# Shaping an antibody Fv against an ESAT-6-like protein

The starting design is an antibody Fv that rests against the helices of an ESAT-6-like protein from Eubacteriales. All structures and outcomes here are computed predictions; nothing comes from an assay.

Target: MSMFRVNTSTLKSQAEQLSNLNETFKTQVNNLSDKENALSNMWEGEARNAFHNAFQQDKDQFDVFYQGIKNFITTLENDANEYDKAEAQNLSTAQTRKA

Starting design: VH: QVQLQESGPGLVKPSETLSLTCTVSGGSISSGFYIWGWIRQPPGKGLEWIGSIFLLSLTFYNPSLKSRVTISVDTSKNQFSLKMNSMTAADTAVYYCARQPLFDPRGGGGRVLFYFDYWGQGTLVTVSS VL: QSALTQPPSVSGAPGQRVAISCTGSSANIRAGYYFHWYQQLPRTAPKLLIYGNSIRASGVPDRFSGSQSGTSASLVITGLQPEDEADYFCQSRLNIILAQVFGTGTKVTVL

Structure prediction before any mutation:
């Protein structure tokens, strides 16, 4: 049976890049939410409430997306780390047997 | 409603490269909410995951197939594709494309579950001289 | 060899209860991994039945239920109907970089 090997450094670099983008996305969603709150506080009534509620629904979707991406990154990083630990142990075993 | 449809040759010669395309309608291939996958099923046998692609470029492959498989996206056609090199008779199967939600939209709290909610109808690929 | 093993077949008369096990290899399946189930009618694509161990997909009748214990899962069909005659596959992930695995499959026969 041929041995399968994975290079995890590329996966970890991609995970880091995705993490940075996801945090930037979260920051921009928060900035937009701050601006909407300021606008919403400039008037009162049914039209203000309807606008604010529609925006809040959109923000809830963005927050779910942010958390989903974050959880995906964590899963990927944990899997890559577990693979690296197993690979390092296999190499150490092979070197010991040759000595 | 999202629909997926496989297209490509039904016959491939041994040692040649299989190229299949999945056309997505009723949704966007560019969405960050979904992972797009390929699964195959040899006649009369079980299902084997081939690989998946997320965010247009982040790919994950079945370790037993990784050396021969490439999955890619064409956003202008709303399609994703499978290329598999060095085909043999053992690769004869029905090939499915499928969608994987990143998380449960019904309030899963962002849990990543990796299930396949929508499947294409499948396309039989036979590897024969 | 798949890391998820199912019985090759189960059978029952209409109205009866059948259960399908999905036994995970402890080497590759970790406690806390989620299980999903698919129904495949003859000559059709698989269709999602259950995801996240026990959540029914949209349009799936209440007579289908799923559960999980440790590294194994179970699909139960109560009130068995003739249209339930199909192949059933479980699915989970492996402890190998986001890899996905399907169970060996179970043919349900309605007598």

Numbering runs sequentially along each chain. Binder residues are marked VH or VL, and unmarked residues belong to the target.

VH CDR-H2 lies against Gln14, Leu18, Ile69 and Phe72, while CDR-H3 covers the helix from Val64 to Phe72. VL CDR-L3 reaches Val6, Leu11, Phe72, Thr75 and Asp79. Each new design is made from, and compared with, the best so far, called the working design.

## VL R30G

VL Arg30, in CDR-L1, forms a salt bridge with Glu82. Replacing it with glycine is predicted to be harmless but brings no gain, so arginine stays. The glycine has no lasting contact, while VL Ile97 picks up Ala80. This salt bridge appears dispensable.

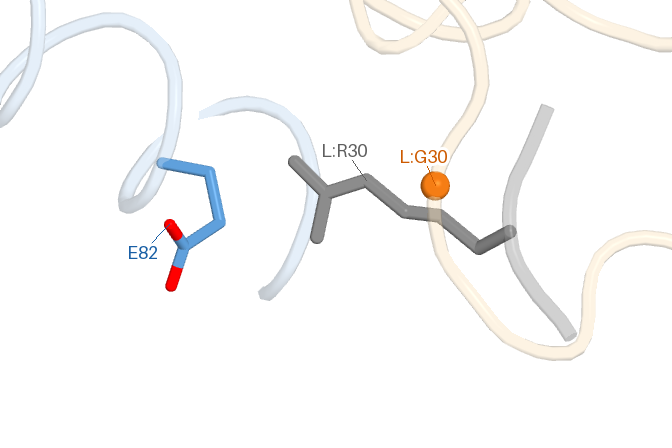
VL R30G beside Glu82, with the old side chain gray, the new one orange and target residues blue. Throughout, dashed lines are the polar contacts of just the one model drawn; the description keeps to bonds found in a majority of the models.

## VL I97D

VL Ile97, in CDR-L3, packs against Val6, Leu11 and Asp79. With aspartate, predicted affinity is lower, and the complex cannot be placed reliably. A carboxylate probably suits neither the nonpolar neighbors nor the like charge of Asp79.

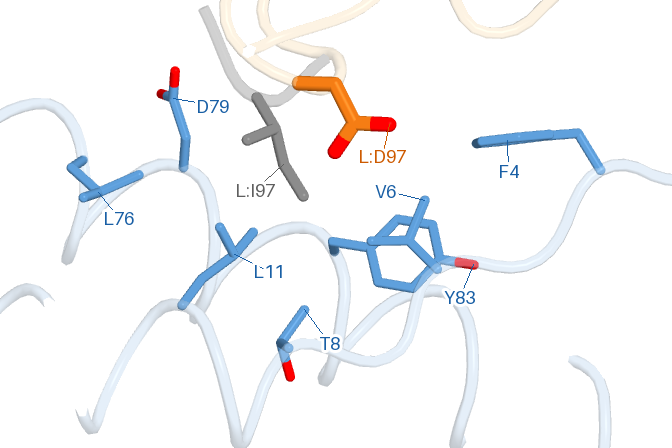
VL I97D, laid onto the earlier design's pose, near Val6, Leu11 and Asp79.

## VH F60I and VL R93T

VH Phe60, in CDR-H2, contacts Phe72, and VL Arg93, in CDR-L3, pairs with Asp79. The double mutant underperforms in silico, and its binding mode is uncertain. It gives up both an aromatic ring and a charge pair, and either loss could be responsible.

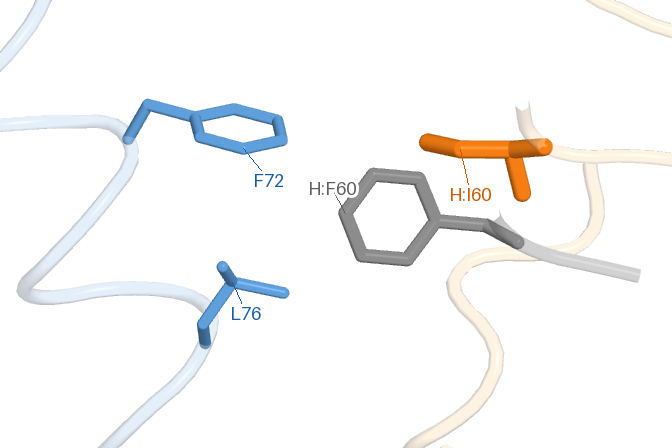
VH F60I with Phe72 and Leu76.

## VH G32M

VH Gly32, in CDR-H1, only grazes Phe65 and Ile69. Methionine here ranks about level with the working design and is not kept. No dependable pose emerges, so how the longer side chain is accommodated remains unclear.

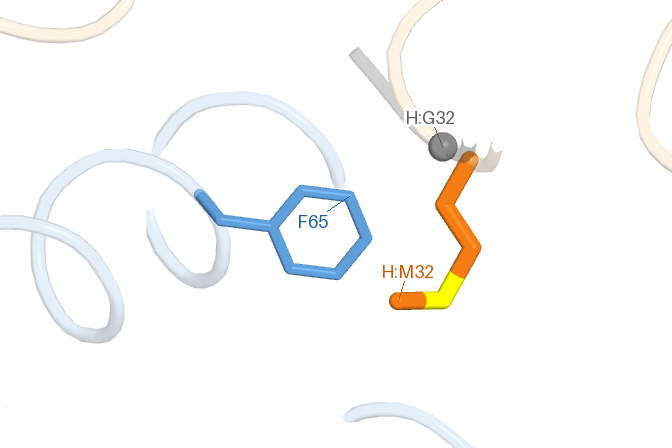
VH G32M near Phe65.

## VH R111K

VH Arg111, in CDR-H3, brushes Asn71. Lysine leaves predicted affinity essentially unchanged and is not adopted. It touches Asn71 just as lightly, as might be expected when one long cation replaces another at the interface's edge.

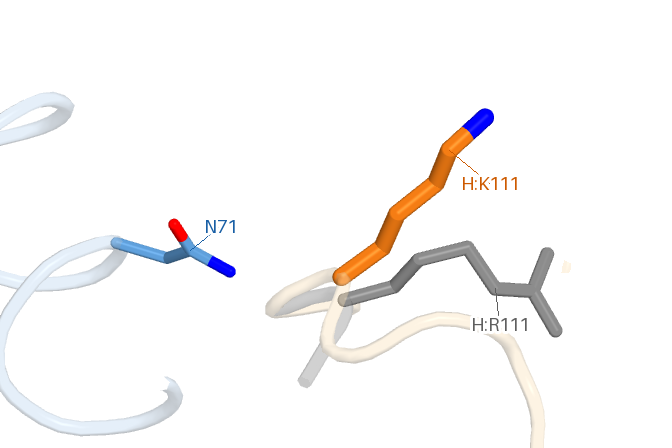
VH R111K beside Asn71.

## VL I97G

This mutation removes the side chain that VL Ile97 sets against Val6, Leu11 and Asp79. The design ranks lower, without a trustworthy pose. Glycine adds no charge, so this result and the aspartate one together suggest that the nonpolar bulk itself matters.

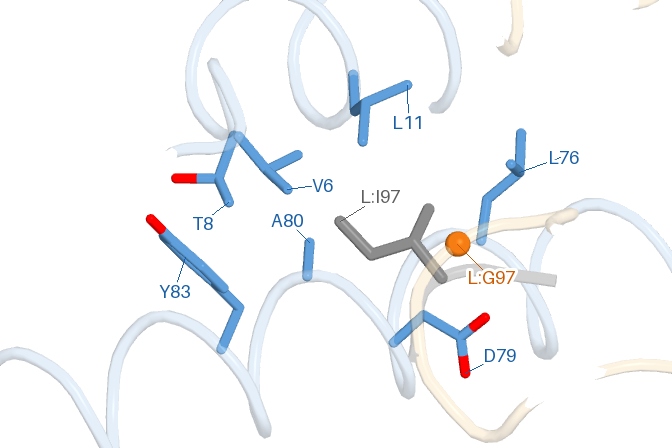
VL I97G near Val6, Leu11 and Asp79.

## VL L98A

VL Leu98, in CDR-L3, lies against Phe72 and Thr75 and makes a backbone hydrogen bond to Asp79. Trimming it to alanine is predicted to be harmful, and the docking becomes uncertain. Alanine keeps the same backbone groups, so lost side-chain packing is the likelier cause.

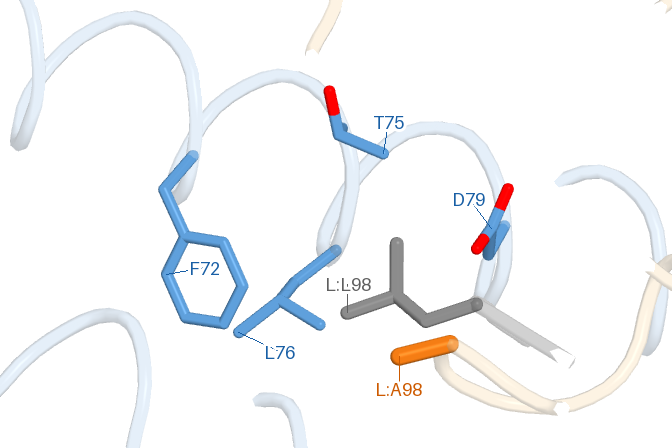
VL L98A with Phe72, Thr75, Leu76 and Asp79.

## VL R93Y

Here the salt bridge from VL Arg93 to Asp79 is altered on its own. Predicted affinity is lower with tyrosine, and no clear pose is found. Neither tyrosine nor the earlier threonine carries a positive charge, which suggests that this bridge matters more than the one to Glu82.

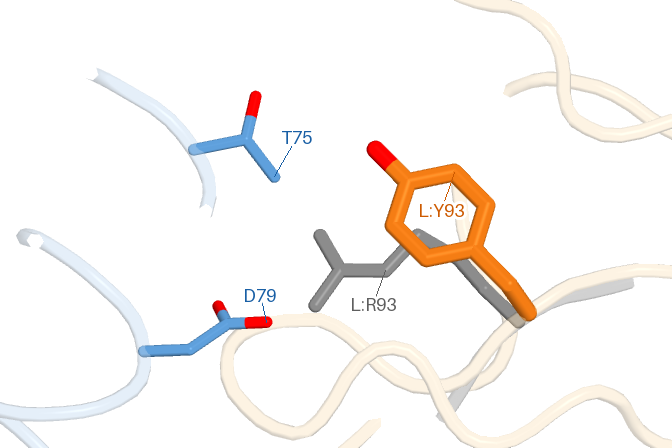
VL R93Y, laid onto the earlier design's pose, near Thr75 and Asp79.

## VH F60Y

This mutation adds a hydroxyl to the VH Phe60 ring, which packs against Phe72. It outperforms its parent in silico and becomes the working design. Tyrosine retains Phe72, and new contacts join VH Ile35 to Phe72, VH Leu58 to Leu76 and VH Ser64 to Phe4. The hydroxyl has no evident partner, so the benefit may come from closer seating of the surrounding residues.

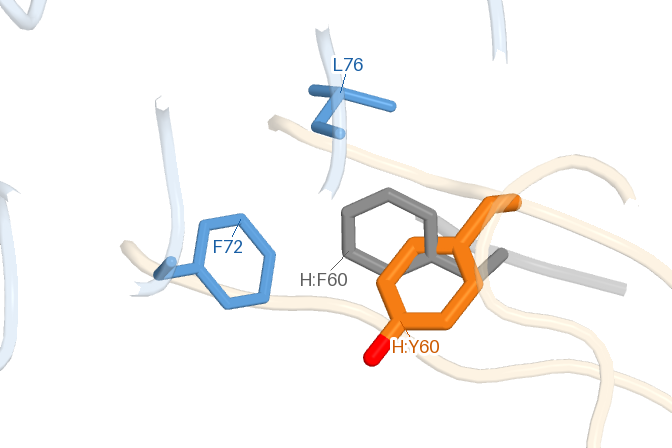
VH F60Y with Phe72 and Leu76.

## VH L102E

VH Leu102, in CDR-H3, nestles against Gly68, Ile69 and Phe72. Glutamate ranks lower and yields no reliable model of the complex. Burying a charge on this nonpolar patch would probably cost hydration with nothing to repay it.

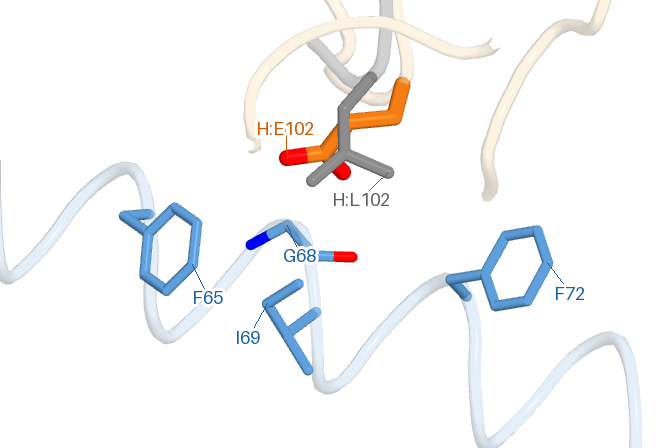
VH L102E among Phe65, Gly68, Ile69 and Phe72.

## VH S57G

VH Ser57, in CDR-H2, makes only glancing contact with Gln14. Glycine is predicted to be helpful and joins VH Tyr60 in the working design. It too hardly meets Gln14, but neighboring VH Leu56 gains Leu18 and Leu21, while VH Ser64 loses Phe4. Glycine's backbone freedom may let the loop settle onto the helix.

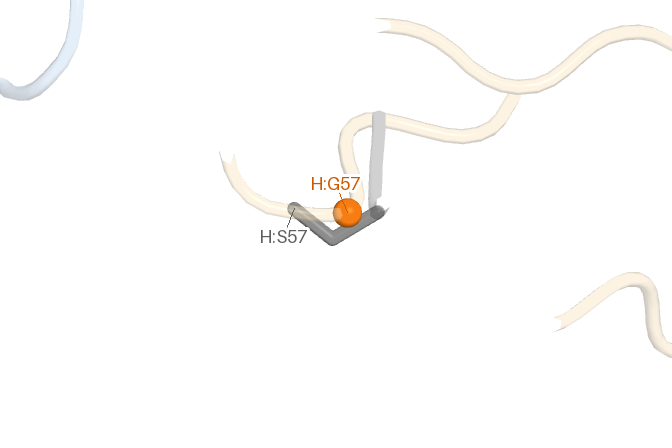
VH S57G, with no target residue close enough to draw.

## VH L56W and VL I97N

VH Leu56 now covers Gln17, Leu18 and Leu21. VL Ile97 packs against Asp79, Ala80 and Tyr83, with a backbone hydrogen bond to Asp79. Changing both makes predicted affinity much lower and leaves the pose unresolved. A polar asparagine fits the pattern of earlier losses at VL position 97, but the bulky tryptophan may also contribute.

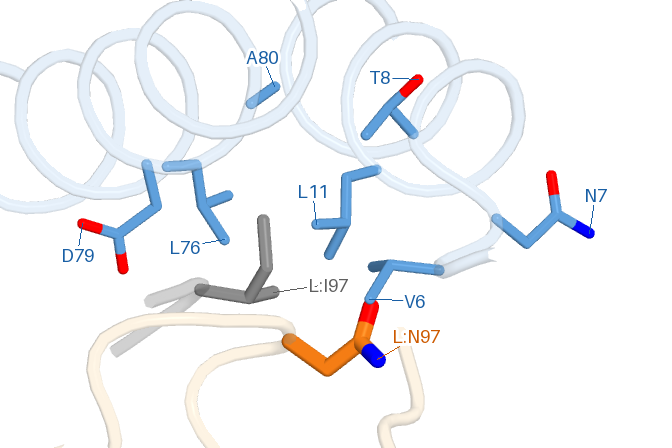
VL I97N near Val6, Leu11, Asp79 and Ala80.

## VL I96G

VL Ile96, in CDR-L3, lightly touches Asp79 and Tyr83. The glycine design ranks far lower, with no convincing placement on the target. Such faint contacts do not explain the drop; perhaps isoleucine steadies the loop that presents VL Ile97 and VL Leu98.

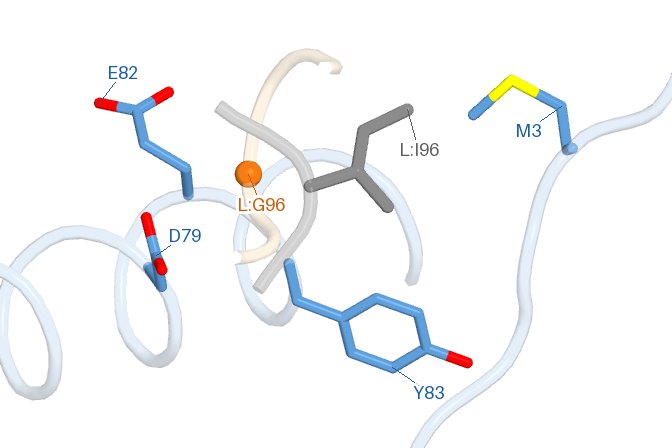
VL I96G near Met3, Asp79, Glu82 and Tyr83.

## VH L58F

VH Leu58, in CDR-H2, sits against Gln14, Phe72 and Leu76. Phenylalanine is predicted to be very harmful. It touches the same residues, yet VH Phe54 loses Leu18 and VH Leu56 loses Leu21. VL Ile97 gains Val6 and Leu11 but gives up its hydrogen bond to Asp79. The larger ring may wedge the Fv into a poorer position.

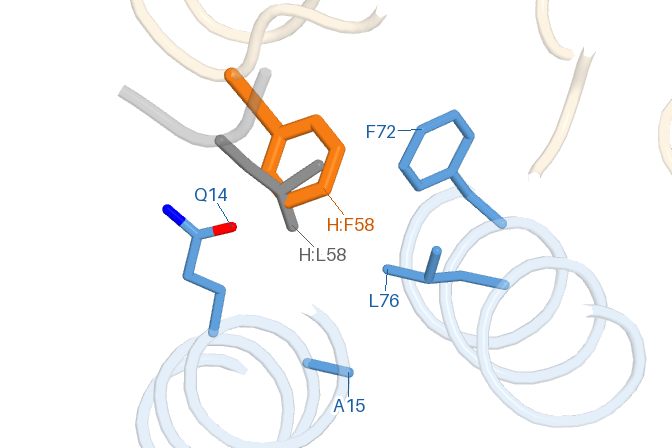
VH L58F with Gln14, Ala15, Phe72 and Leu76.

## VH G32S

Serine adds a small polar side chain at VH Gly32, which skims Phe65 and Ile69. This design underperforms badly in silico. Serine packs against Phe65, but VH Phe54 loses Ile69 and VL Ile97 loses its hydrogen bond to Asp79. Size alone is a poor explanation, since methionine was tolerated in the starting design; the polar hydroxyl or the altered CDR-H2 background may matter.

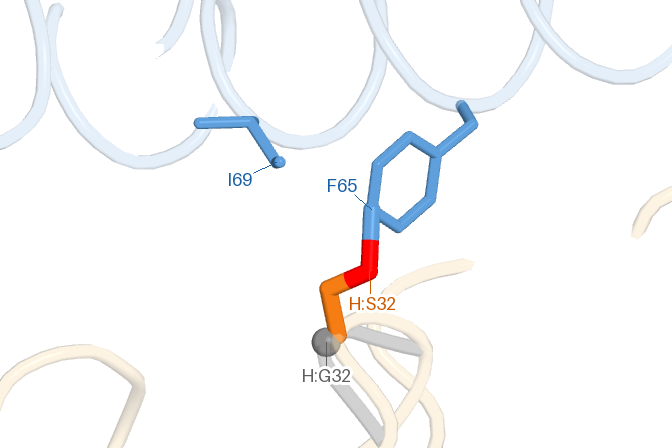
VH G32S beside Phe65 and Ile69.

## VH L58I and VH G109N

VH Leu58 contacts Gln14, Phe72 and Leu76, and VH Gly109, in CDR-H3, makes a backbone hydrogen bond to Asn71. Predicted affinity is higher with the pair, and both enter the working design. VH Ile58 trades Leu76 for Leu18. VH Asn109 loses the hydrogen bond and only brushes Val64, Gln67 and Asn71, while VH Phe103 gains Gly68. Better packing in either loop could account for the gain, so neither mutation can be credited alone.

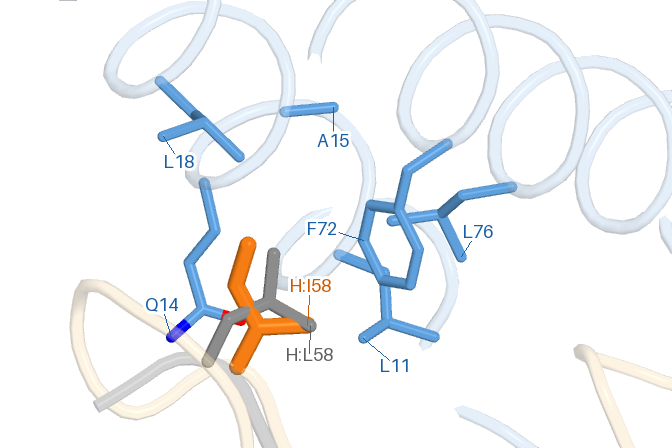
VH L58I among Leu11, Gln14, Leu18, Phe72 and Leu76.

## VH F54Y

VH Phe54, in CDR-H2, rests on Ile69 and Phe72. Tyrosine ranks about the same, so phenylalanine stays. The ring keeps Phe72 and exchanges Ile69 for Leu18. VH Gly57 gains a backbone hydrogen bond to Gln14, while VH Pro63 and VL Ile96 lose Met3. These changes may simply cancel.

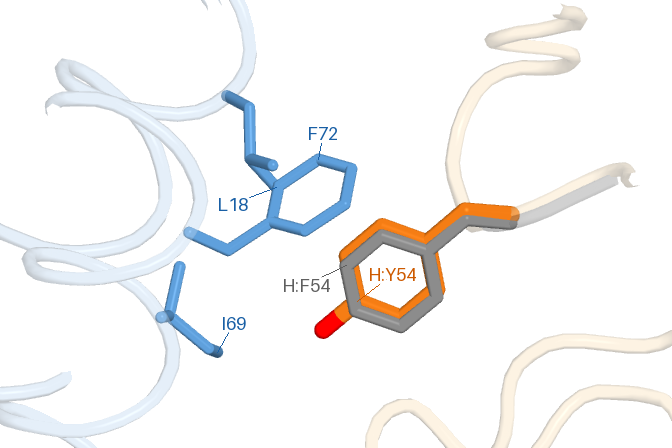
VH F54Y with Leu18, Ile69 and Phe72.

## The resulting design

The best design carries VH S57G, L58I, F60Y and G109N, with VL unchanged. It ranks far higher than the start, although its predicted interface is only moderately certain.

Final design: VH: QVQLQESGPGLVKPSETLSLTCTVSGGSISSGFYIWGWIRQPPGKGLEWIGSIFLLGITYYNPSLKSRVTISVDTSKNQFSLKMNSMTAADTAVYYCARQPLFDPRGGNGRVLFYFDYWGQGTLVTVSS VL: QSALTQPPSVSGAPGQRVAISCTGSSANIRAGYYFHWYQQLPRTAPKLLIYGNSIRASGVPDRFSGSQSGTSASLVITGLQPEDEADYFCQSRLNIILAQVFGTGTKVTVL

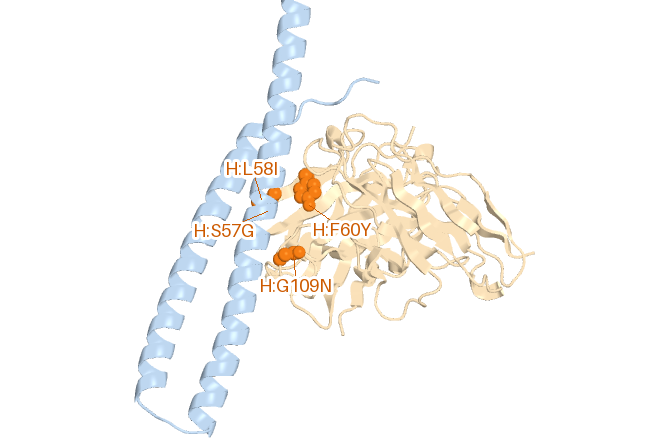
The whole final complex, with the target pale blue, the binder pale orange and side chains that differ from the start as orange spheres.

## What this target wants

The predictions favor a nonpolar cover centered on Phe72, with aromatic rings at VH positions 54 and 60, tyrosine preferred at 60, and leucines at VH 102 and VL 98. Along the helix from Gln14 to Leu21, they favor glycine at VH 57 between aliphatic residues at VH 56 and 58. Around Asp79, they favor VL Arg93 for its charge and isoleucines at VL 96 and 97, whereas the bridge to Glu82 appears optional.

The predictions argue against acidic side chains at VH 102 or VL 97, trimming the nonpolar residues of CDR-L3, phenylalanine at VH 58 and serine at VH 32.